# Designing a nanobody against a PKD domain-containing protein from Hymenobacter

Target sequence: MRPPFLFRPAMLATGILLFAACSKKPEACFSVDKGSLSTKVNEEIQLNATCSNDADSYAWEYGDGAIEAGAIVKHKYVRAGTYTVKMTAKGDGKSDTASKEVVIQ

Starting nanobody, numbered sequentially along the chain: QVQLAESGGGLVQPGGSLRLSCSASGGISSLLIEGWYRQAPGKQRELVASILVDDDGTTNYADSVKGRFTISRDNVEKRVYLEMNNLKPEDTAVYYCNALDDDDIYWGQGTQVTVSS

Co-folded model of the target and the binder:
Amino acid sequence: MRPPFLFRPAMLATGILLFAACSKKPEACFSVDKGSLSTKVNEEIQLNATCSNDADSYAWEYGDGAIEAGAIVKHKYVRAGTYTVKMTAKGDGKSDTASKEVVIQ
Amino acid sequence: QVQLAESGGGLVQPGGSLRLSCSASGGISSLLIEGWYRQAPGKQRELVASILVDDDGTTNYADSVKGRFTISRDNVEKRVYLEMNNLKPEDTAVYYCNALDDDDIYWGQGTQVTVSS
């Protein structure tokens, strides 16, 4: 009659949910669909944020005091100058921002 | 829908301080950005400060006010503030609060800030 010696190692069950590695933070991206970031006063440009990832809404700050929402927007600058256009992509309470310089002659 | 109301403007001496407040009411949903703009007579309206309506509350400032003005947002009360320190005569303007949701832009009626010796 021999009792088996079984040492039970205490295994810590580390059932880590890996959903934190699947963060839903948006990735901001935009391009100029029509016109140019170097153009003339009163010429319309079209900006497109649809290359962004994990976003459901988009905000634009044009740097001339104008602001607008939408994935695809149109704008024209009425004064010569250098502006920073900033696009914010938002999803699930998180945001990401992309910027480009606009030169208006 | 959204109604914005500014308060806290007034007359102040150079080097003085003011705190502007903006409250929003109505059916506010899907806010993206809130901010403060200003307009002096005969001039174009310009950005002063903006704040993202998200978990981080990232801010943006005009170069002329960096280090002197601070925007903040109370997400529970849905109020936005502008703390203005070291005020200069060049800061004299009507200050408007603003909100952008995913459809529309909303503006307050404005509050006068006058910096005069």

All complexes here are computer models, so every binding outcome is a prediction, not a measurement.

## CDR2 and CDR3

How does V53F+D101I+D103K compare with the starting design, our first template?

Result: The mutant is predicted to bind far worse. In CDR2, Phe53 keeps the backbone hydrogen bond that Val53 makes to the target's Lys90. In CDR3, Asp101 and Asp103 only graze target Ala69; Ile101 has no lasting contact, and Lys103 still grazes it. Binder Leu32 also leaves target Ala59. These modest shifts do not single out a cause.

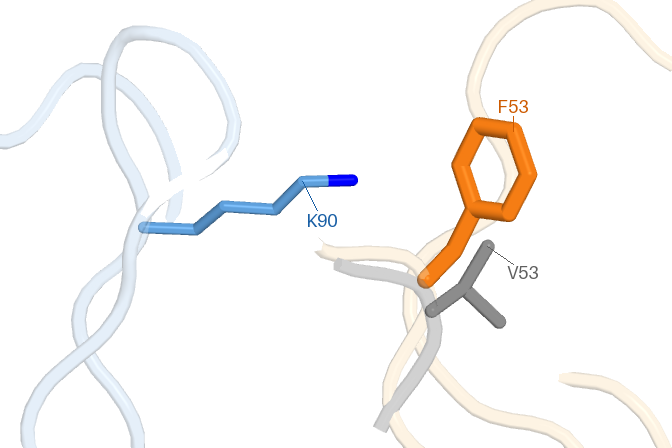
V53F beside target Lys90, with the old side chain in gray, the new one in orange and the target in blue. The close-ups each come from a single predicted structure, whose polar contacts are dashed; some don't hold up in repeat predictions, and the text doesn't count them.

What does D55E do in CDR2?

Result: Predicted binding is about the same, and the template stays. Like Asp55, Glu55 rests against the target's Gly93 and forms a backbone-to-backbone hydrogen bond with it. The longer side chain also reaches target Lys94. The replacement is probably tolerated because it preserves both the charge and the backbone bond.

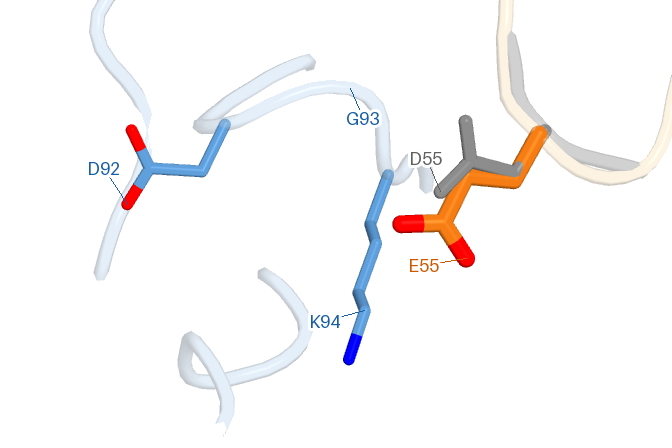
D55E with target Asp92, Gly93 and Lys94.

How does L52Q+V53F+N98Y fare?

Result: This mutant is predicted to bind much worse, and the model cannot place it reliably. In the template, Leu52 lies against the target's Thr88, Val53 bonds through its backbone to target Lys90, and Asn98 brushes target Ile67. Polar glutamine may suit Leu52's spot poorly, or the added rings may not fit, but the effects cannot be separated.

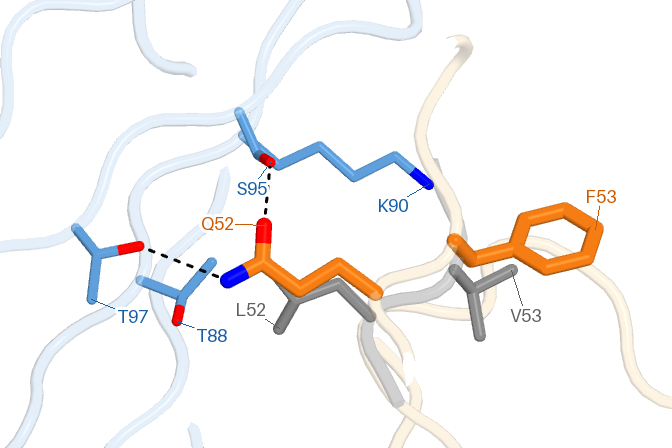
L52Q and V53F with target Thr88, Lys90, Ser95 and Thr97.

What happens with D54E+N98L+D102Y?

Result: Far worse binding is predicted, with no dependable binding position. The template's Asp54 sits against the target's Ser95 and hydrogen bonds to it, a fit that a longer glutamate might upset. In CDR3, Asn98 lightly contacts target Ile67, and Asp102 skims target Ser57 and Ala69. Any of the replacements could be responsible.

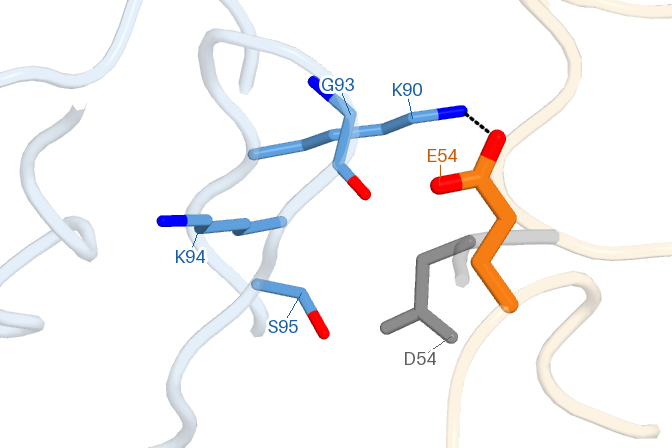
D54E with target Lys90, Gly93, Lys94 and Ser95.

## CDR1 and the target's strands

What is the effect of I28T in CDR1?

Result: The mutant is predicted to bind far worse, and its placement becomes uncertain. Ile28 has no persistent contact with the target, so contacts do not explain this. Its hydrophobic side chain may support the loop's shape in a way that smaller, polar threonine cannot.

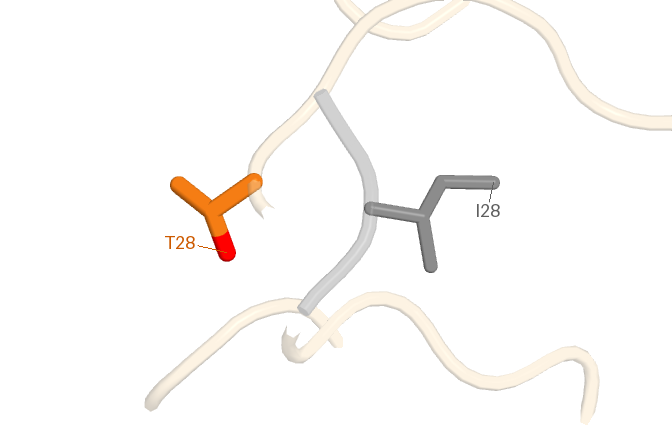
I28T, with the mutant overlaid on the template's pose and no target residue near enough to draw.

And L31Y, in the same loop?

Result: It too is predicted to bind much worse. Leu31 meets the target through a backbone hydrogen bond to Lys90, and Tyr31 retains that bond. The contacts leave the loss unexplained.

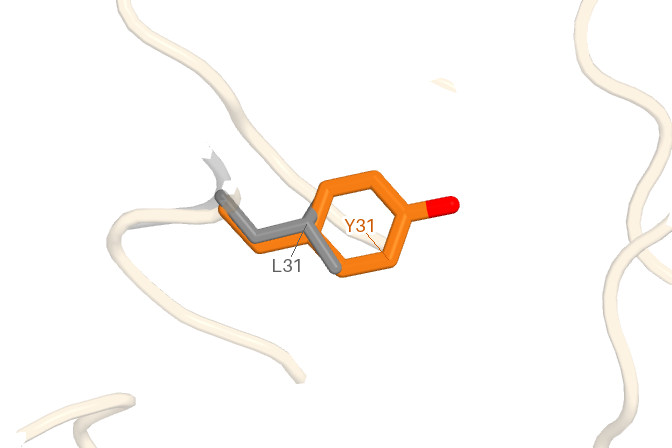
L31Y, with no target residue near enough to draw.

How does L32F+L100F+I105A compare?

Result: This mutant is predicted to bind far better and becomes the template. In CDR1, Phe32 covers the target's Ser57, Ala59 and Lys90, as Leu32 did. In CDR3, Phe100 keeps Leu100's contacts with target Ala59, Ile67 and Glu68, and exchanges Ala69 for Glu61. Ala105 stays against target Ile67 and adds Glu68.

The surroundings adjust as well. In the binder's framework, Tyr37 gains a hydrogen bond to target Glu61, and Arg45 a backbone-to-backbone bond with target Gly65. Binder Ile33 shifts from target Ala59 and Glu61 to Thr88, while Leu31 loses its bond to Lys90. Flat rings plausibly cover these strands better than leucines, and alanine may make room, but this mutant cannot divide the credit.

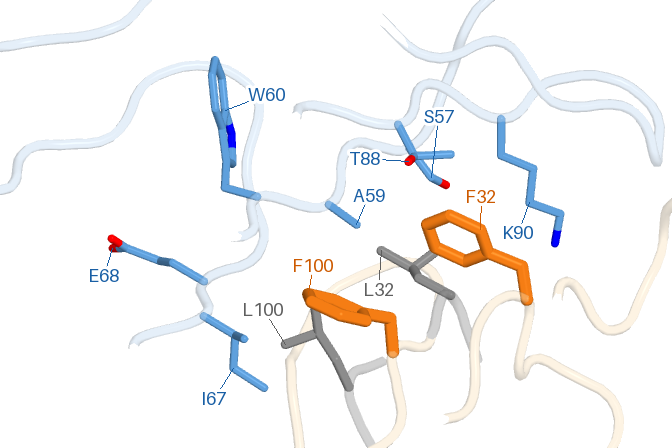
L100F and L32F with target Ser57, Ala59, Ile67, Glu68 and Lys90 among the residues drawn.

What does I33H+N98H+A105Q do to this template?

Result: Binding is predicted to be far worse. His33 trades Ile33's contact with the target's Thr88 for a hydrogen bond to target Glu61. His98 lies against target Ile67, as Asn98 does. Gln105 bonds to the backbone of Ile67 but gives up Ala105's contact with Glu68. Elsewhere, binder Asp102 loses a salt bridge to target Lys90, and Tyr37 leaves target Gly65. The new hydrogen bonds apparently do not make up for what is disturbed.

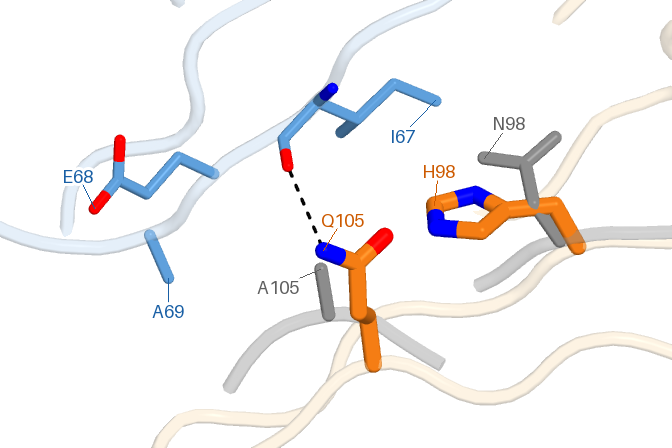
A105Q and N98H with target Ile67, Glu68 and Ala69.

## The loops around target Lys90

What follows from D102G in CDR3?

Result: The mutant is predicted to bind far worse, and the model finds no convincing arrangement. In this template, Asp102 nestles against the target's Ser57, hydrogen bonds to it and forms the salt bridge with target Lys90. Glycine offers no side chain for these interactions and may loosen the loop. They seem to outweigh any repulsion between Asp102 and the nearby target Asp56.

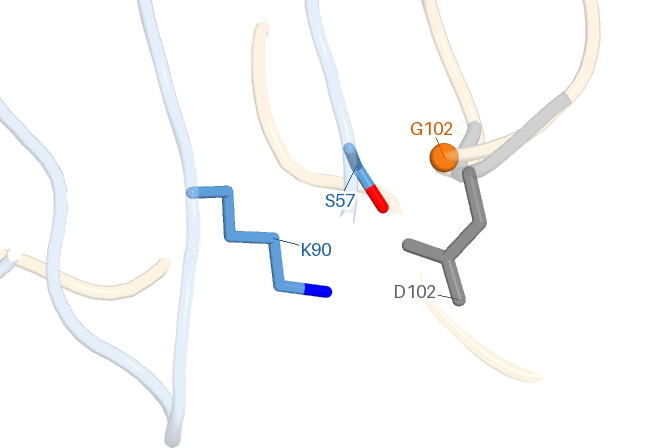
D102G with target Ser57 and Lys90, the mutant overlaid on the template's pose.

How does D54R+D55Y+D102G fare?

Result: Much worse binding is predicted, again without a trustworthy placement. In the template's CDR2, Asp54 contacts the target's Gly93, and Asp55 hydrogen bonds to the backbone of target Ser95. Removing these acids and adding arginine could be unfavorable near the target's lysines. However, D102G alone causes a large loss, so the CDR2 replacements cannot be judged.

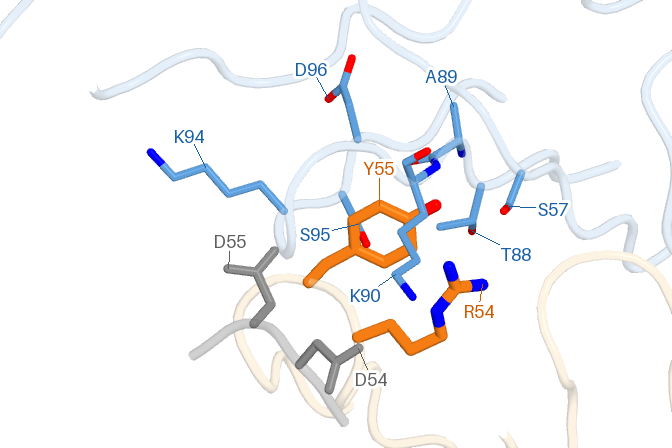
D55Y and D54R near target Lys90, Lys94, Ser95 and Asp96, the mutant overlaid on the template's pose.

What about F32I+S50M+D55G?

Result: This mutant is also predicted to bind far worse, and where it sits is unclear. Isoleucine removes the ring lying over the target's Ser57, Ala59 and Lys90. Glycine replaces the aspartate bonded to target Ser95, and methionine adds bulk where Ser50 has no stable target contact. Losing the ring is one plausible cause among several.

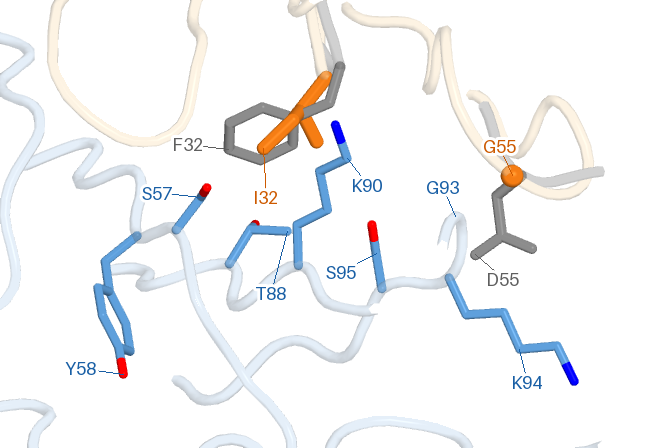
F32I and D55G near target Ser57, Thr88, Lys90, Gly93 and Ser95, the mutant overlaid on the template's pose.

## The surface around target Ala59

What does F100V change in CDR3?

Result: The mutant is predicted to bind worse. Phe100 presses against the target's Ala59, Glu61, Ile67 and Glu68, whereas Val100 only skims Ala59, Ile67 and Ala69. Binder Tyr37 also loses its hydrogen bond to target Glu61. Phe32 picks up target Tyr58 and Thr88, but this apparently does not compensate for the missing ring.

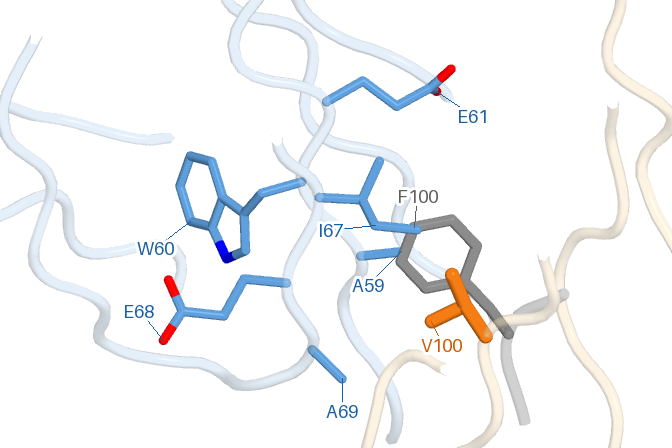
F100V with target Ala59, Trp60, Glu61, Ile67, Glu68 and Ala69.

How does I28T+I33R+A105V compare?

Result: Predicted binding is far worse. Arg33 leaves Ile33's partner, the target's Thr88, and forms a salt bridge with target Glu61. Val105 keeps Ala105's contacts with target Ile67 and Glu68 and adds Ala69. Thr28, like Ile28, stays clear of the target. I28T alone is damaging in the starting design, so it may mask whatever the other replacements do.

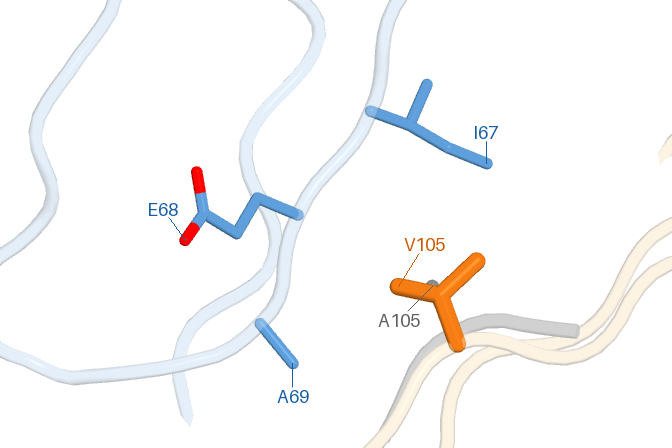
A105V with target Ile67, Glu68 and Ala69.

What happens with F32R+D103G+D104N?

Result: The mutant is predicted to bind much worse, and the model does not settle on a complex. Arginine puts a positive charge where Phe32 lies against the target's Lys90 and Ala59, probably a poor match. Asp103 and Asp104 only brush target Ala69, but replacing them alters CDR3's charge and flexibility, which could also contribute.

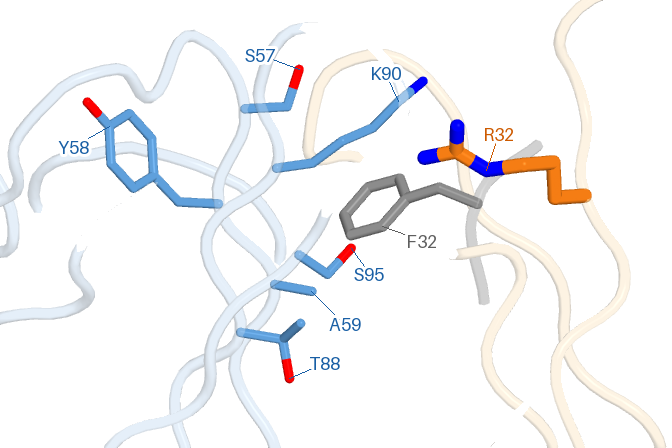
F32R near target Ser57, Ala59, Thr88 and Lys90, the mutant overlaid on the template's pose.

What is the effect of I33L in CDR1?

Result: This mutant is predicted to bind better and becomes the template. Ile33 rests against the target's Thr88, while Leu33 makes only light contact with target Ala59, Glu61 and Thr88. The contacts do not explain the gain. Leucine has the same size and hydrophobicity but branches farther from the backbone, which may let its neighbors sit more comfortably.

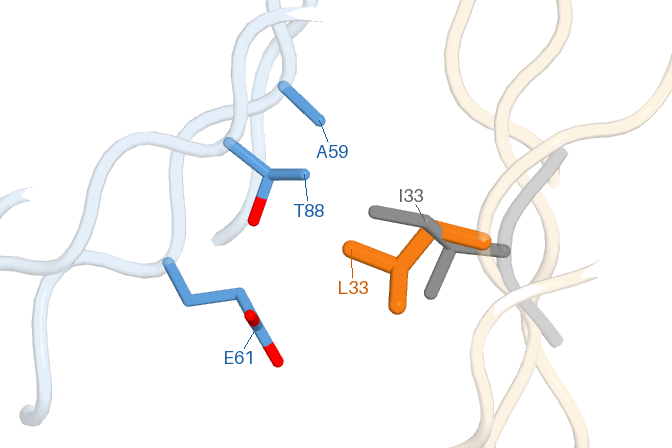
I33L with target Ala59, Glu61 and Thr88.

What does F100L do alongside Leu33?

Result: Far worse binding is predicted. Leu100 retains Phe100's contacts with the target's Ala59, Ile67 and Glu68 and adds Ala69, but binder Tyr37 loses its bond to target Glu61, as it does with valine. Since both aliphatic replacements fall short, the ring's shape seems to matter beyond hydrophobicity, perhaps by seating the binder so that Tyr37 can make its bond.

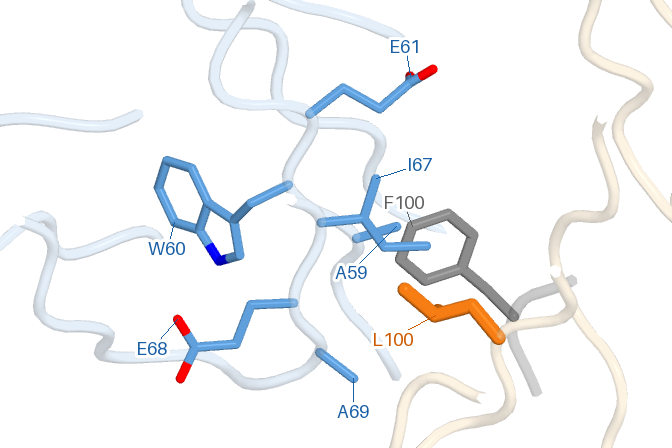
F100L with target Ala59, Trp60, Glu61, Ile67, Glu68 and Ala69.

How does S30T+D55G+D102T fare?

Result: The mutant is predicted to bind far worse. Neither Ser30 nor Thr30 holds a contact with the target, and Gly55 grazes target Gly93 much as Asp55 does. Thr102 preserves the hydrogen bond to target Ser57 but cannot form Asp102's salt bridge with Lys90. Together with D102G, this suggests that the charge matters, although the other replacements may share the blame.

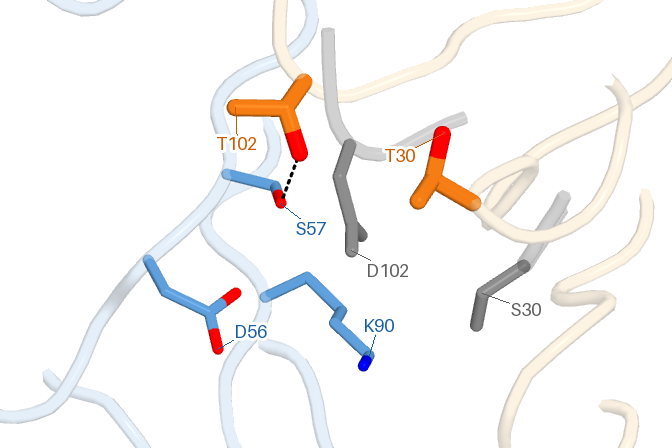
D102T and S30T with target Asp56, Ser57 and Lys90.

## What this target wants from a binder

The best design carries L32F+I33L+L100F+I105A. It is predicted to bind far better than the starting nanobody, and its interface is modeled with confidence.

Final sequence: QVQLAESGGGLVQPGGSLRLSCSASGGISSLFLEGWYRQAPGKQRELVASILVDDDGTTNYADSVKGRFTISRDNVEKRVYLEMNNLKPEDTAVYYCNAFDDDDAYWGQGTQVTVSS

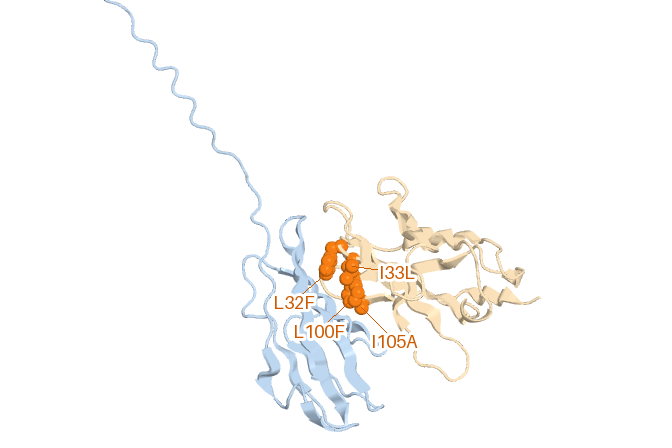
The whole final complex, with the target in pale blue, the binder in pale orange and the side chains that differ from the start as orange spheres.

The predictions favor aromatic rings over the target's strands. Binder Phe100 covers target Ala59, Ile67 and Glu68, and outperforms both valine and leucine. Phe32 covers target Ser57, Ala59 and Lys90, though it is never tested alone. Beside it, leucine is preferred to isoleucine at position 33. Small Ala105, also never isolated, joins Asn98 and Trp107 around target Ile67.

They also favor keeping the polar anchors. Binder position 102 appears to need an acid that reaches target Ser57 and Lys90. In the framework, Tyr37 hydrogen bonds to target Glu61, and Arg45 to the backbone of target Gly65. Binder Gln44 and Leu52 add contacts with target Arg79 and Ser95, respectively.

The predictions argue against removing the ring at 100 or the aspartate at 102. They also disfavor threonine at 28 and tyrosine at 31, although those side chains have no evident partner on the target. An extra hydrogen bond or salt bridge is no guarantee of better predicted binding: mutants that gain them through positions 33 or 105 fare much worse, though always alongside other replacements.